Engineer: The target is a lipocalin-like domain-containing protein from Cytophagales, possibly one domain of it.

Target sequence: MKKLNTFFAGLMLLLLSLQVNAQTKKGVDYFEGKWKIAIPGTPLGDLKRLIILEKKDNGLSGVVKDDATGKEIAKISKVEVKDNEITIYYNANDVDAVLLLTRKDDEHVAGNLLEAYTVEGIRVKE

Starting minibinder: DEIKKLLKKSYDLAKEAMEALKEAKKANKESSEELMEIYEELAEEFEELAKESKEVIKKEKDKKKIQKLKANIIIGEDFLKELKKELSN

Computed backbone of the complex, before any changes:
Amino acid sequence: MKKLNTFFAGLMLLLLSLQVNAQTKKGVDYFEGKWKIAIPGTPLGDLKRLIILEKKDNGLSGVVKDDATGKEIAKISKVEVKDNEITIYYNANDVDAVLLLTRKDDEHVAGNLLEAYTVEGIRVKE
Amino acid sequence: DEIKKLLKKSYDLAKEAMEALKEAKKANKESSEELMEIYEELAEEFEELAKESKEVIKKEKDKKKIQKLKANIIIGEDFLKELKKELSN
Repeated sequence: MKKLNTFFAGLMLLLLSLQVNAQTKKGVDYFEGKWKIAIPGTPLGDLKRLIILEKKDNGLSGVVKDDATGKEIAKISKVEVKDNEITIYYNANDVDAVLLLTRKDDEHVAGNLLEAYTVEGIRVKE
Repeated sequence: DEIKKLLKKSYDLAKEAMEALKEAKKANKESSEELMEIYEELAEEFEELAKESKEVIKKEKDKKKIQKLKANIIIGEDFLKELKKELSN
């Protein structure tokens, strides 16, 4: 009994140590990169955007692009970074866009635009 | 009532914009002059809707309705920027 519980406790500590050492990125390190964003159900149909986030100082900056053409739609004015969530701000027609993205797994995020439209996103590799 | 009218205008204008883009692609992909005139007309309609929506936003108290109108303004502006760049290339 005692020896078996000690063995399992030791194994769990070892597994937790391996998970920490091989861990997922978070915050700036997780969200940096390119993201294909889908915004379904808008008046203009299902929209797709490419968001490029780059490290800047201790945070992120970047641009919003059209996914199909790769052309810049807007410069991101601010990114608020948390371990598993970012809030992306940009201006359009003097209205502040607020795009919330929450980590789902290593390659997926979900969130919303201004709490008005649901957003899904996938990390672009390379 | 006024917000419902603006939301309907958003959908109607979006339909019109999608049809205009469809016609633009079909009519003449080598000449951009006529396509840019269509773009300018759409841009004026989107801007007028945005102005009207901003005035309603100033008076509205329901945050969900405000956020929807704001999101539609953003989506419209992003569409116009995308379309303009597509037609200029």

Analyst: Every structure and outcome here is a computed view of the interface, not a laboratory measurement.

Engineer: How does Q67->W + I74->L + E82->H look for binding?

Analyst: Very poor; predicted binding collapses, with no reliable pose. In the starting binder, helix 3 sets Q67 against target L114, I74 against target Y90, A92, V95 and A97, and E82 in a salt bridge with target R49. Disturbed packing or the lost charge could each be responsible.

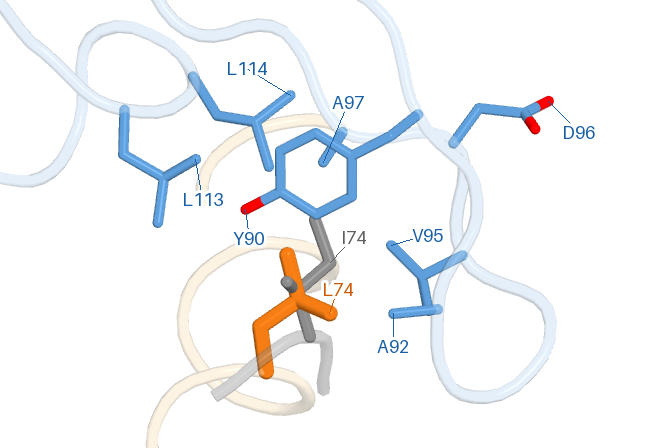
Binder I74->L near target Y90, A92, V95 and A97, with the old side chain gray, the new one orange and target residues blue. Here and below, any dashes link polar atoms that lie close in one sampled model; some don't hold up in repeat predictions, and the text doesn't count them.

Engineer: Before I order Y11->R + K54->M, does it hurt binding?

Analyst: Yes, predicted binding suffers badly, and the binder finds no convincing placement. Y11 on helix 1 normally rests on target P43, while K54 on helix 2 hydrogen-bonds to target N93. Methionine cannot donate those bonds, though the arginine may also contribute.

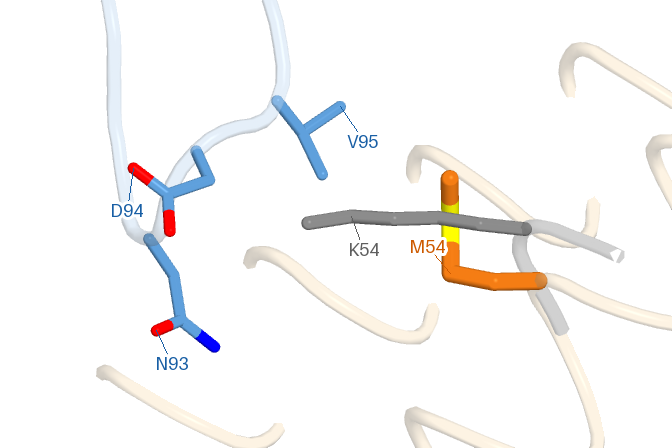
Binder K54->M beside target N93, D94 and V95.

Engineer: I only have budget for improvements. Does K54->H + K68->F + I75->V qualify?

Analyst: It doesn't; computed binding falls steeply and the pose is uncertain. Both lysines donate hydrogen bonds, K68 to the backbone of target A116. I75 nestles among target T42, L44, L47, L113 and Y117, a largely hydrophobic patch that valine may underfill. The three effects can't be separated.

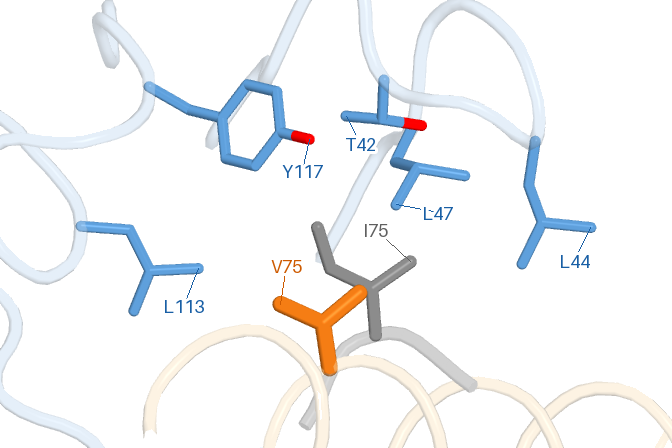
Binder I75->V, overlaid on the parent's pose, among target T42, L44, L47, L113 and Y117.

Engineer: Is D78->Y + K81->R likely to be harmful?

Analyst: Yes, likely very harmful; no dependable complex emerges. Binder D78 hydrogen-bonds to target Y90, and K81 to the backbone of target I73. Arginine keeps the lysine's charge, so I suspect the bulky tyrosine more, without proof.

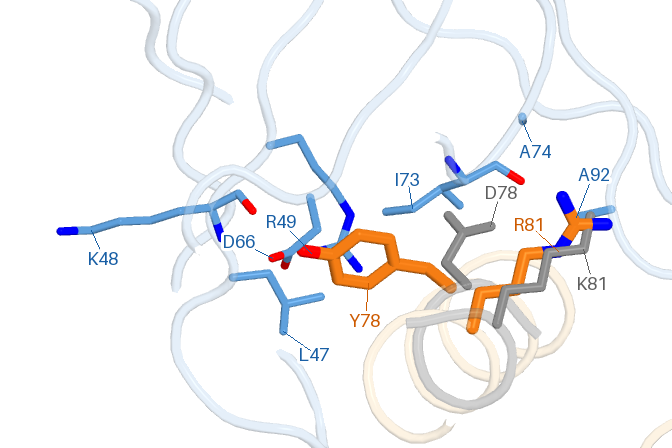
Binder D78->Y + K81->R, overlaid on the parent's pose, near target R49, D66 and I73.

Engineer: How does Q67->N + I74->V + K85->D look?

Analyst: Promising: predicted binding improves, and this becomes the parent sequence. N67 adds a hydrogen bond to the backbone of target L114, and the smaller V74 keeps isoleucine's partners. D85 stays against target K71, now with a complementary charge, but gives up contact with target E72. Binder D78 also gains a salt bridge to target R49. No replacement can take sole credit.

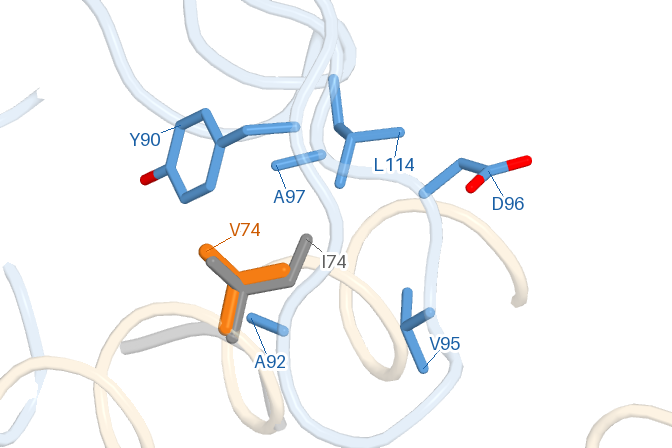
Binder I74->V against target Y90, A92, V95 and A97.

Engineer: Would S10->T + M18->V hurt binding?

Analyst: No, it's predicted to be essentially neutral, so the parent sequence stays. On helix 1, T10 meets target P43 more fully than serine does, while V18, like methionine, only grazes target L44. Both positions seem peripheral.

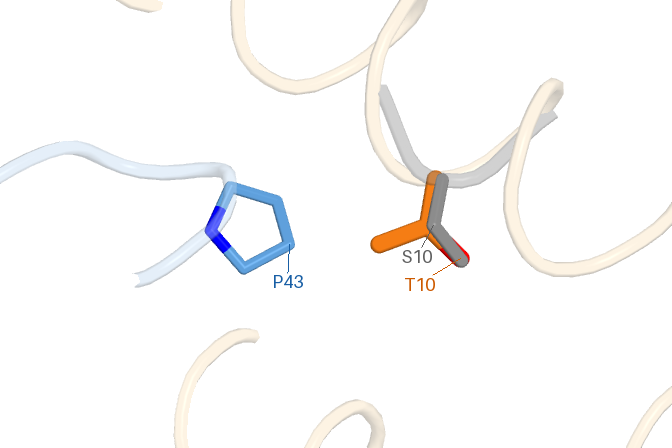
Binder S10->T beside target P43.

Engineer: Does N67->D + D78->R earn a place in my budget?

Analyst: It doesn't; expected binding plunges, leaving no trustworthy pose. Aspartate at 67 cannot donate asparagine's hydrogen bond to the target L114 backbone. Arginine at 78 would confront target R49 with a like charge where the parent has a salt bridge. Either could be costly.

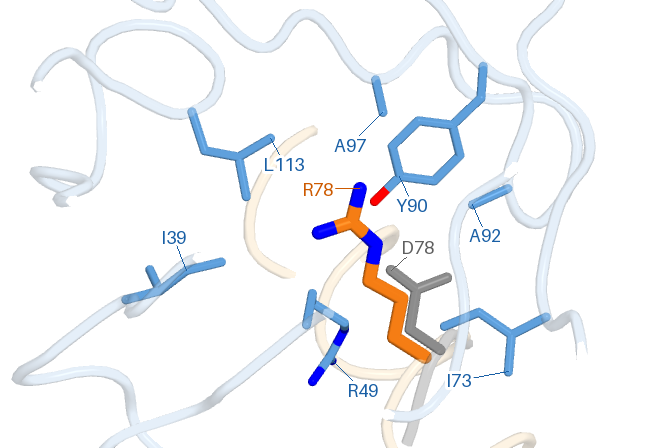
Binder D78->R, overlaid on the parent's pose, near target R49, I73 and Y90.

Engineer: Is A50->L + A71->G + D78->L likely to do harm?

Analyst: Yes, severe harm is predicted, with no settled binding mode. Binder A50 only skims target N93, but A71 sits against target L114 and Y117. Glycine removes that methyl group and may loosen the helix, while leucine at 78 cannot form aspartate's bonds to target R49 and Y90.

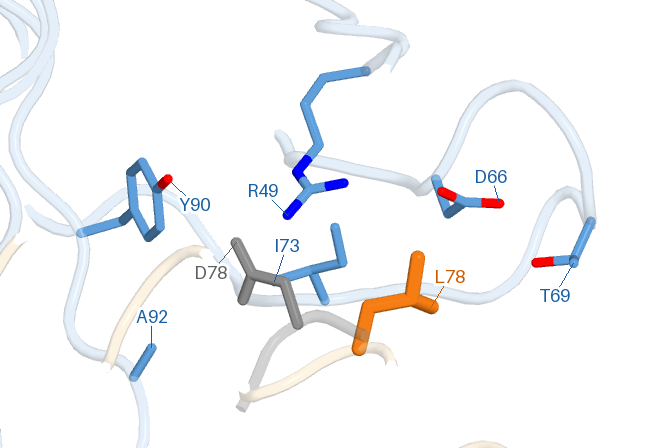
Binder D78->L near target R49, I73 and Y90.

Engineer: What is the outlook for F79->M + D85->N?

Analyst: Unremarkable, with predicted binding about unchanged, so neither is kept. M79 covers target L44 as phenylalanine does, and N85 still touches target K71. This suggests that neither the ring at 79 nor the charge at 85 is essential.

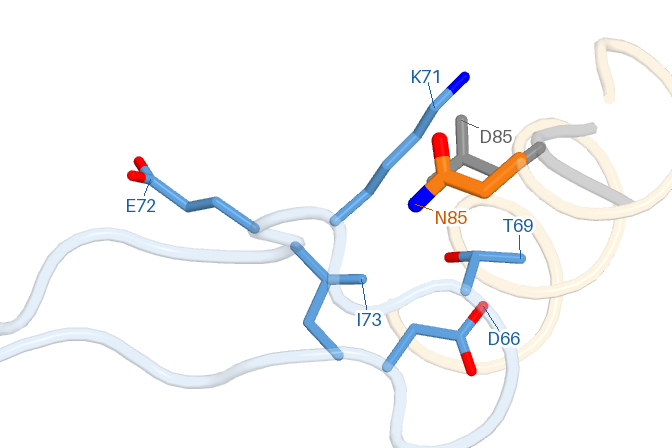
Binder D85->N near target K71, E72 and I73.

Engineer: Before A71->F + V74->L goes on the order sheet, does it hurt?

Analyst: Yes, modelled binding suffers greatly, and the pose is unresolved. Binder A71 fits against target L114 and Y117, and V74 against target Y90, A92, V95 and A97. Larger side chains may prop these surfaces apart. Both variants with L74 fare badly, though neither isolates it.

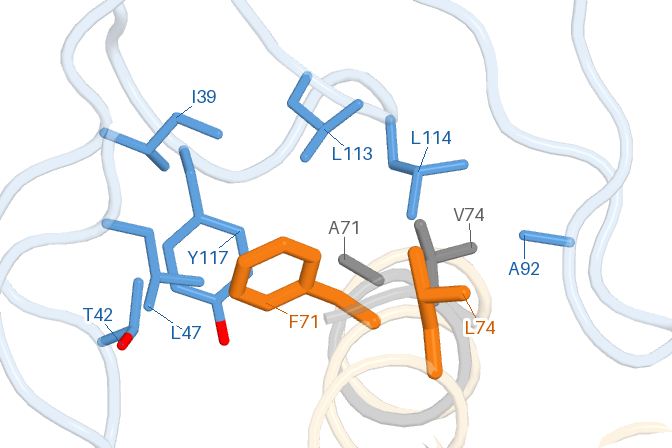
Binder A71->F + V74->L near target A92, L113, L114 and Y117.

Engineer: Does Y11->Q + K68->R qualify as an improvement?

Analyst: It doesn't; computed binding is flat, and the parent sequence stands. Q11 loses tyrosine's contact with target P43. R68 still leans on target Y117 but drops the hydrogen bond to target A116. Both lost interactions appear dispensable.

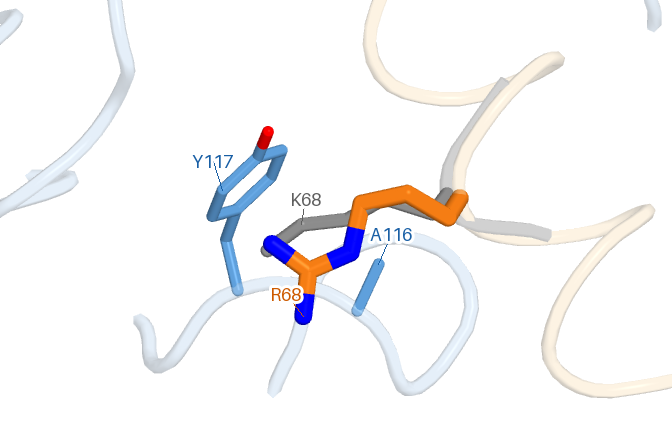
Binder K68->R beside target A116 and Y117.

Engineer: Is Y11->E + E77->K likely to be harmful?

Analyst: Yes, likely very harmful. Yet E11 still touches target P43, and K77 still touches target A92 and N93. Elsewhere, binder K54 loses its hold on target N93, and binder E47 ends up near the like-charged target D94. Reversing the charge at 77 may unsettle this polar cluster, but the direct contacts explain little.

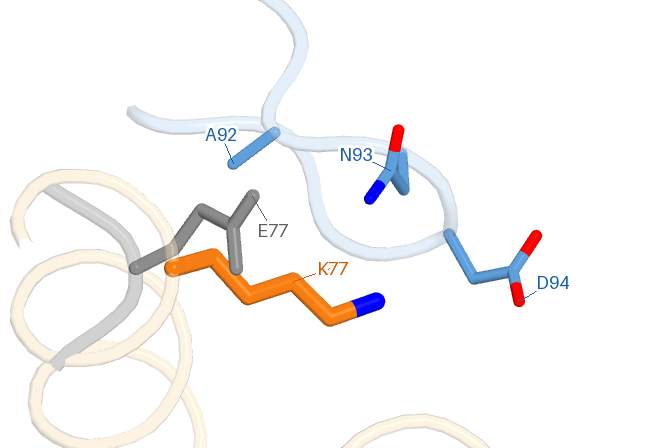
Binder E77->K near target A92, N93 and D94.

Engineer: How does G76->L + F79->Y look for binding?

Analyst: Favorable: binding is predicted to improve, making this the new parent sequence. Leucine presses against target L44, which glycine hardly reaches, and Y79 spans target L44 and L47. Fuller burial of this hydrophobic patch, perhaps with a steadier helix, plausibly outweighs the loss of binder D78's salt bridge to target R49.

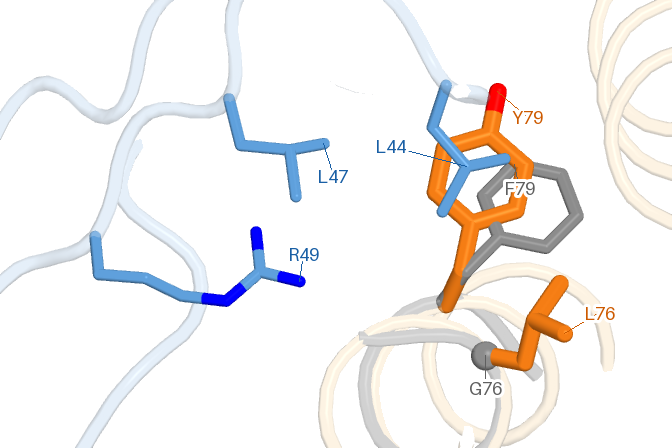
Binder G76->L + F79->Y near target L44, L47 and R49.

Engineer: If I order L21->K + K81->I, does binding suffer?

Analyst: No, the pair is predicted to help, and the parent sequence takes both. Position 21 has no persistent target contact before or after, and I81 only brushes target I73, giving up lysine's backbone hydrogen bond. The benefit may be indirect: binder K54 gains a salt bridge to target D94, and D78 regains its bridge to target R49.

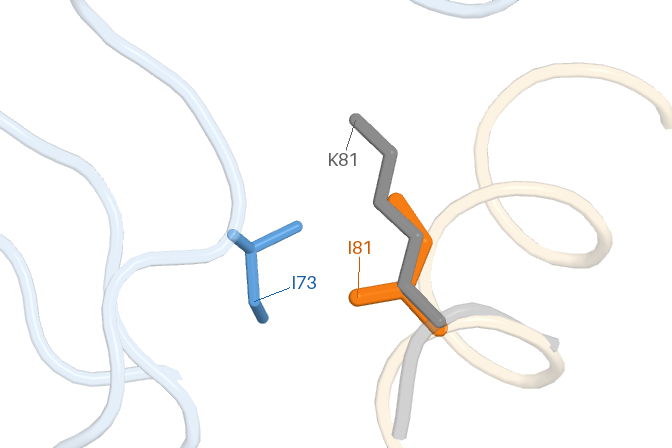
Binder K81->I beside target I73.

Engineer: Is N67->V + I75->W worth my budget?

Analyst: It isn't; predicted binding drops sharply. V67 touches target L114 and A116 but cannot make asparagine's hydrogen bond. W75 reaches target I39, P43 and L113 while leaving L44. The binder shifts, and its F46, E47 and K54 lose interactions with target N93. Tryptophan may be too large to let the rest seat properly.

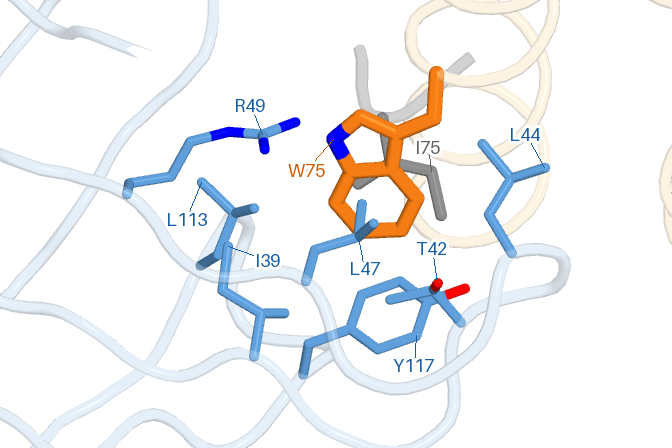
Binder I75->W among target I39, T42, L44, L47, L113 and Y117.

Engineer: Should I expect harm from F46->Y + E47->L + N67->E?

Analyst: Yes, it's likely harmful. Y46 keeps phenylalanine's contact with target N93, but L47 on the binder forfeits glutamate's hydrogen bond there, and binder K54 loses its bonds to that residue too. E67 touches target L114 without bonding to its backbone. Those missing polar links probably account for the decline.

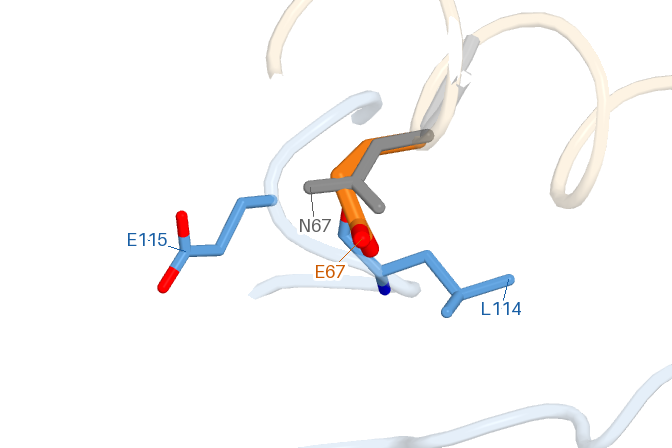
Binder N67->E beside target L114 and E115.

Engineer: And how does K54->N + L76->E + E77->Q look?

Analyst: Poor; modelled binding deteriorates. The shorter N54 loses lysine's hydrogen bonds to target N93 and salt bridge to target D94. E76 largely withdraws from the hydrophobic target L44, and Q77 touches target N93 without glutamate's hydrogen bond. Any of these could contribute.

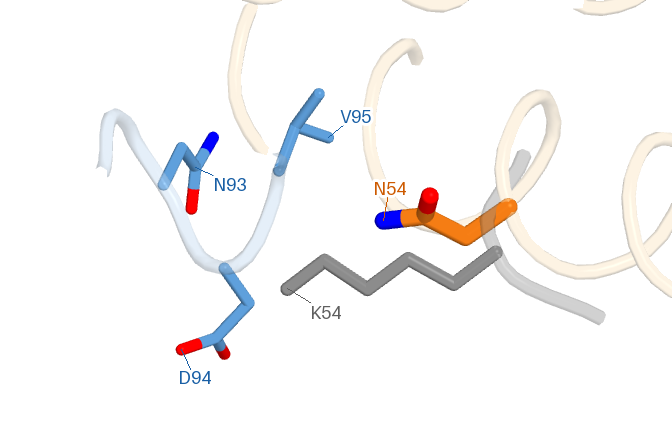
Binder K54->N near target N93, D94 and V95.

Engineer: Before I order E47->S + E82->R, does it hurt binding?

Analyst: Yes, predicted binding suffers. S47 no longer reaches target N93. R82 forms a salt bridge with target D66, replacing an awkward like-charge pairing, but surrenders glutamate's bridge to target R49. Binder K54 also loses its bridge to target D94. The new attraction apparently doesn't cover the losses.

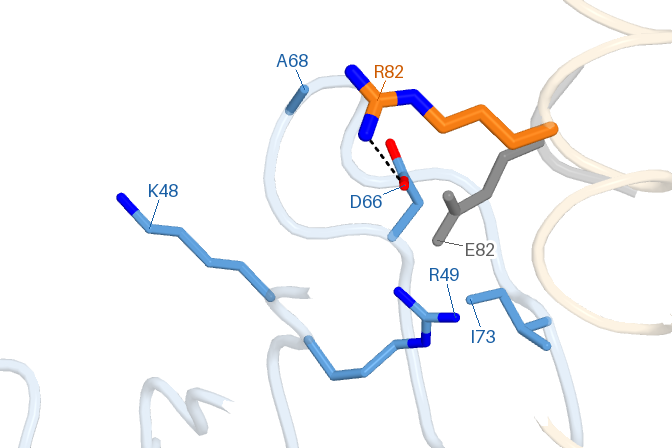
Binder E82->R near target R49, D66 and I73.

Engineer: Which design comes out best?

Analyst: The one carrying L21->K + Q67->N + I74->V + G76->L + F79->Y + K81->I + K85->D. Its modelled interface is confident, and its predicted binding is far better than the starting binder's.

Final sequence: DEIKKLLKKSYDLAKEAMEAKKEAKKANKESSEELMEIYEELAEEFEELAKESKEVIKKEKDKKKINKLKANIVILEDYLIELKDELSN

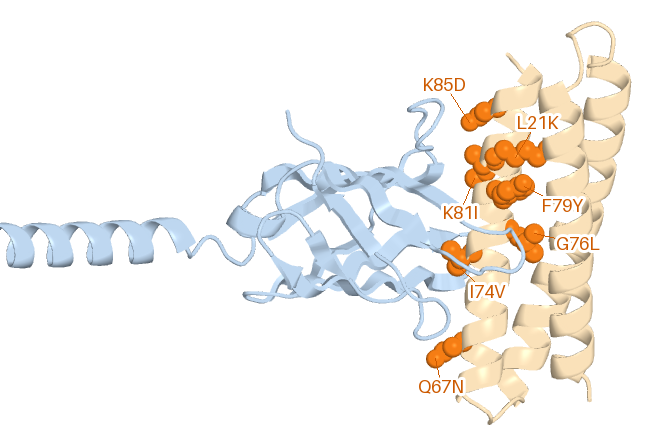
The final complex, with the target pale blue, the binder pale orange and side chains that differ from the start as orange spheres.

Engineer: What does this target want from a binder?

Analyst: The predictions favor a closely fitted hydrophobic face on helix 3. That means a small alanine at 71 against target L114 and Y117, a β-branched residue at 74 against target Y90, A92 and A97, and isoleucine at 75, with L76 and Y79 helping to cover target L44 and L47.

Around that face, they favor specific polar partners: asparagine at 67 for the target L114 backbone, acidic D78 and E82 for target R49, and E47, K54 and E77 for target N93, with K54 also reaching target D94. Binder positions 10, 18, 68 and 85 look more tolerant.

They disfavor extra bulk at 71 or 75, leucine at 74, positive charge at 77, 78 or 82, and replacements that strip the hydrogen bonds around target N93. Since every variant combines replacements, these preferences for individual positions remain inferences.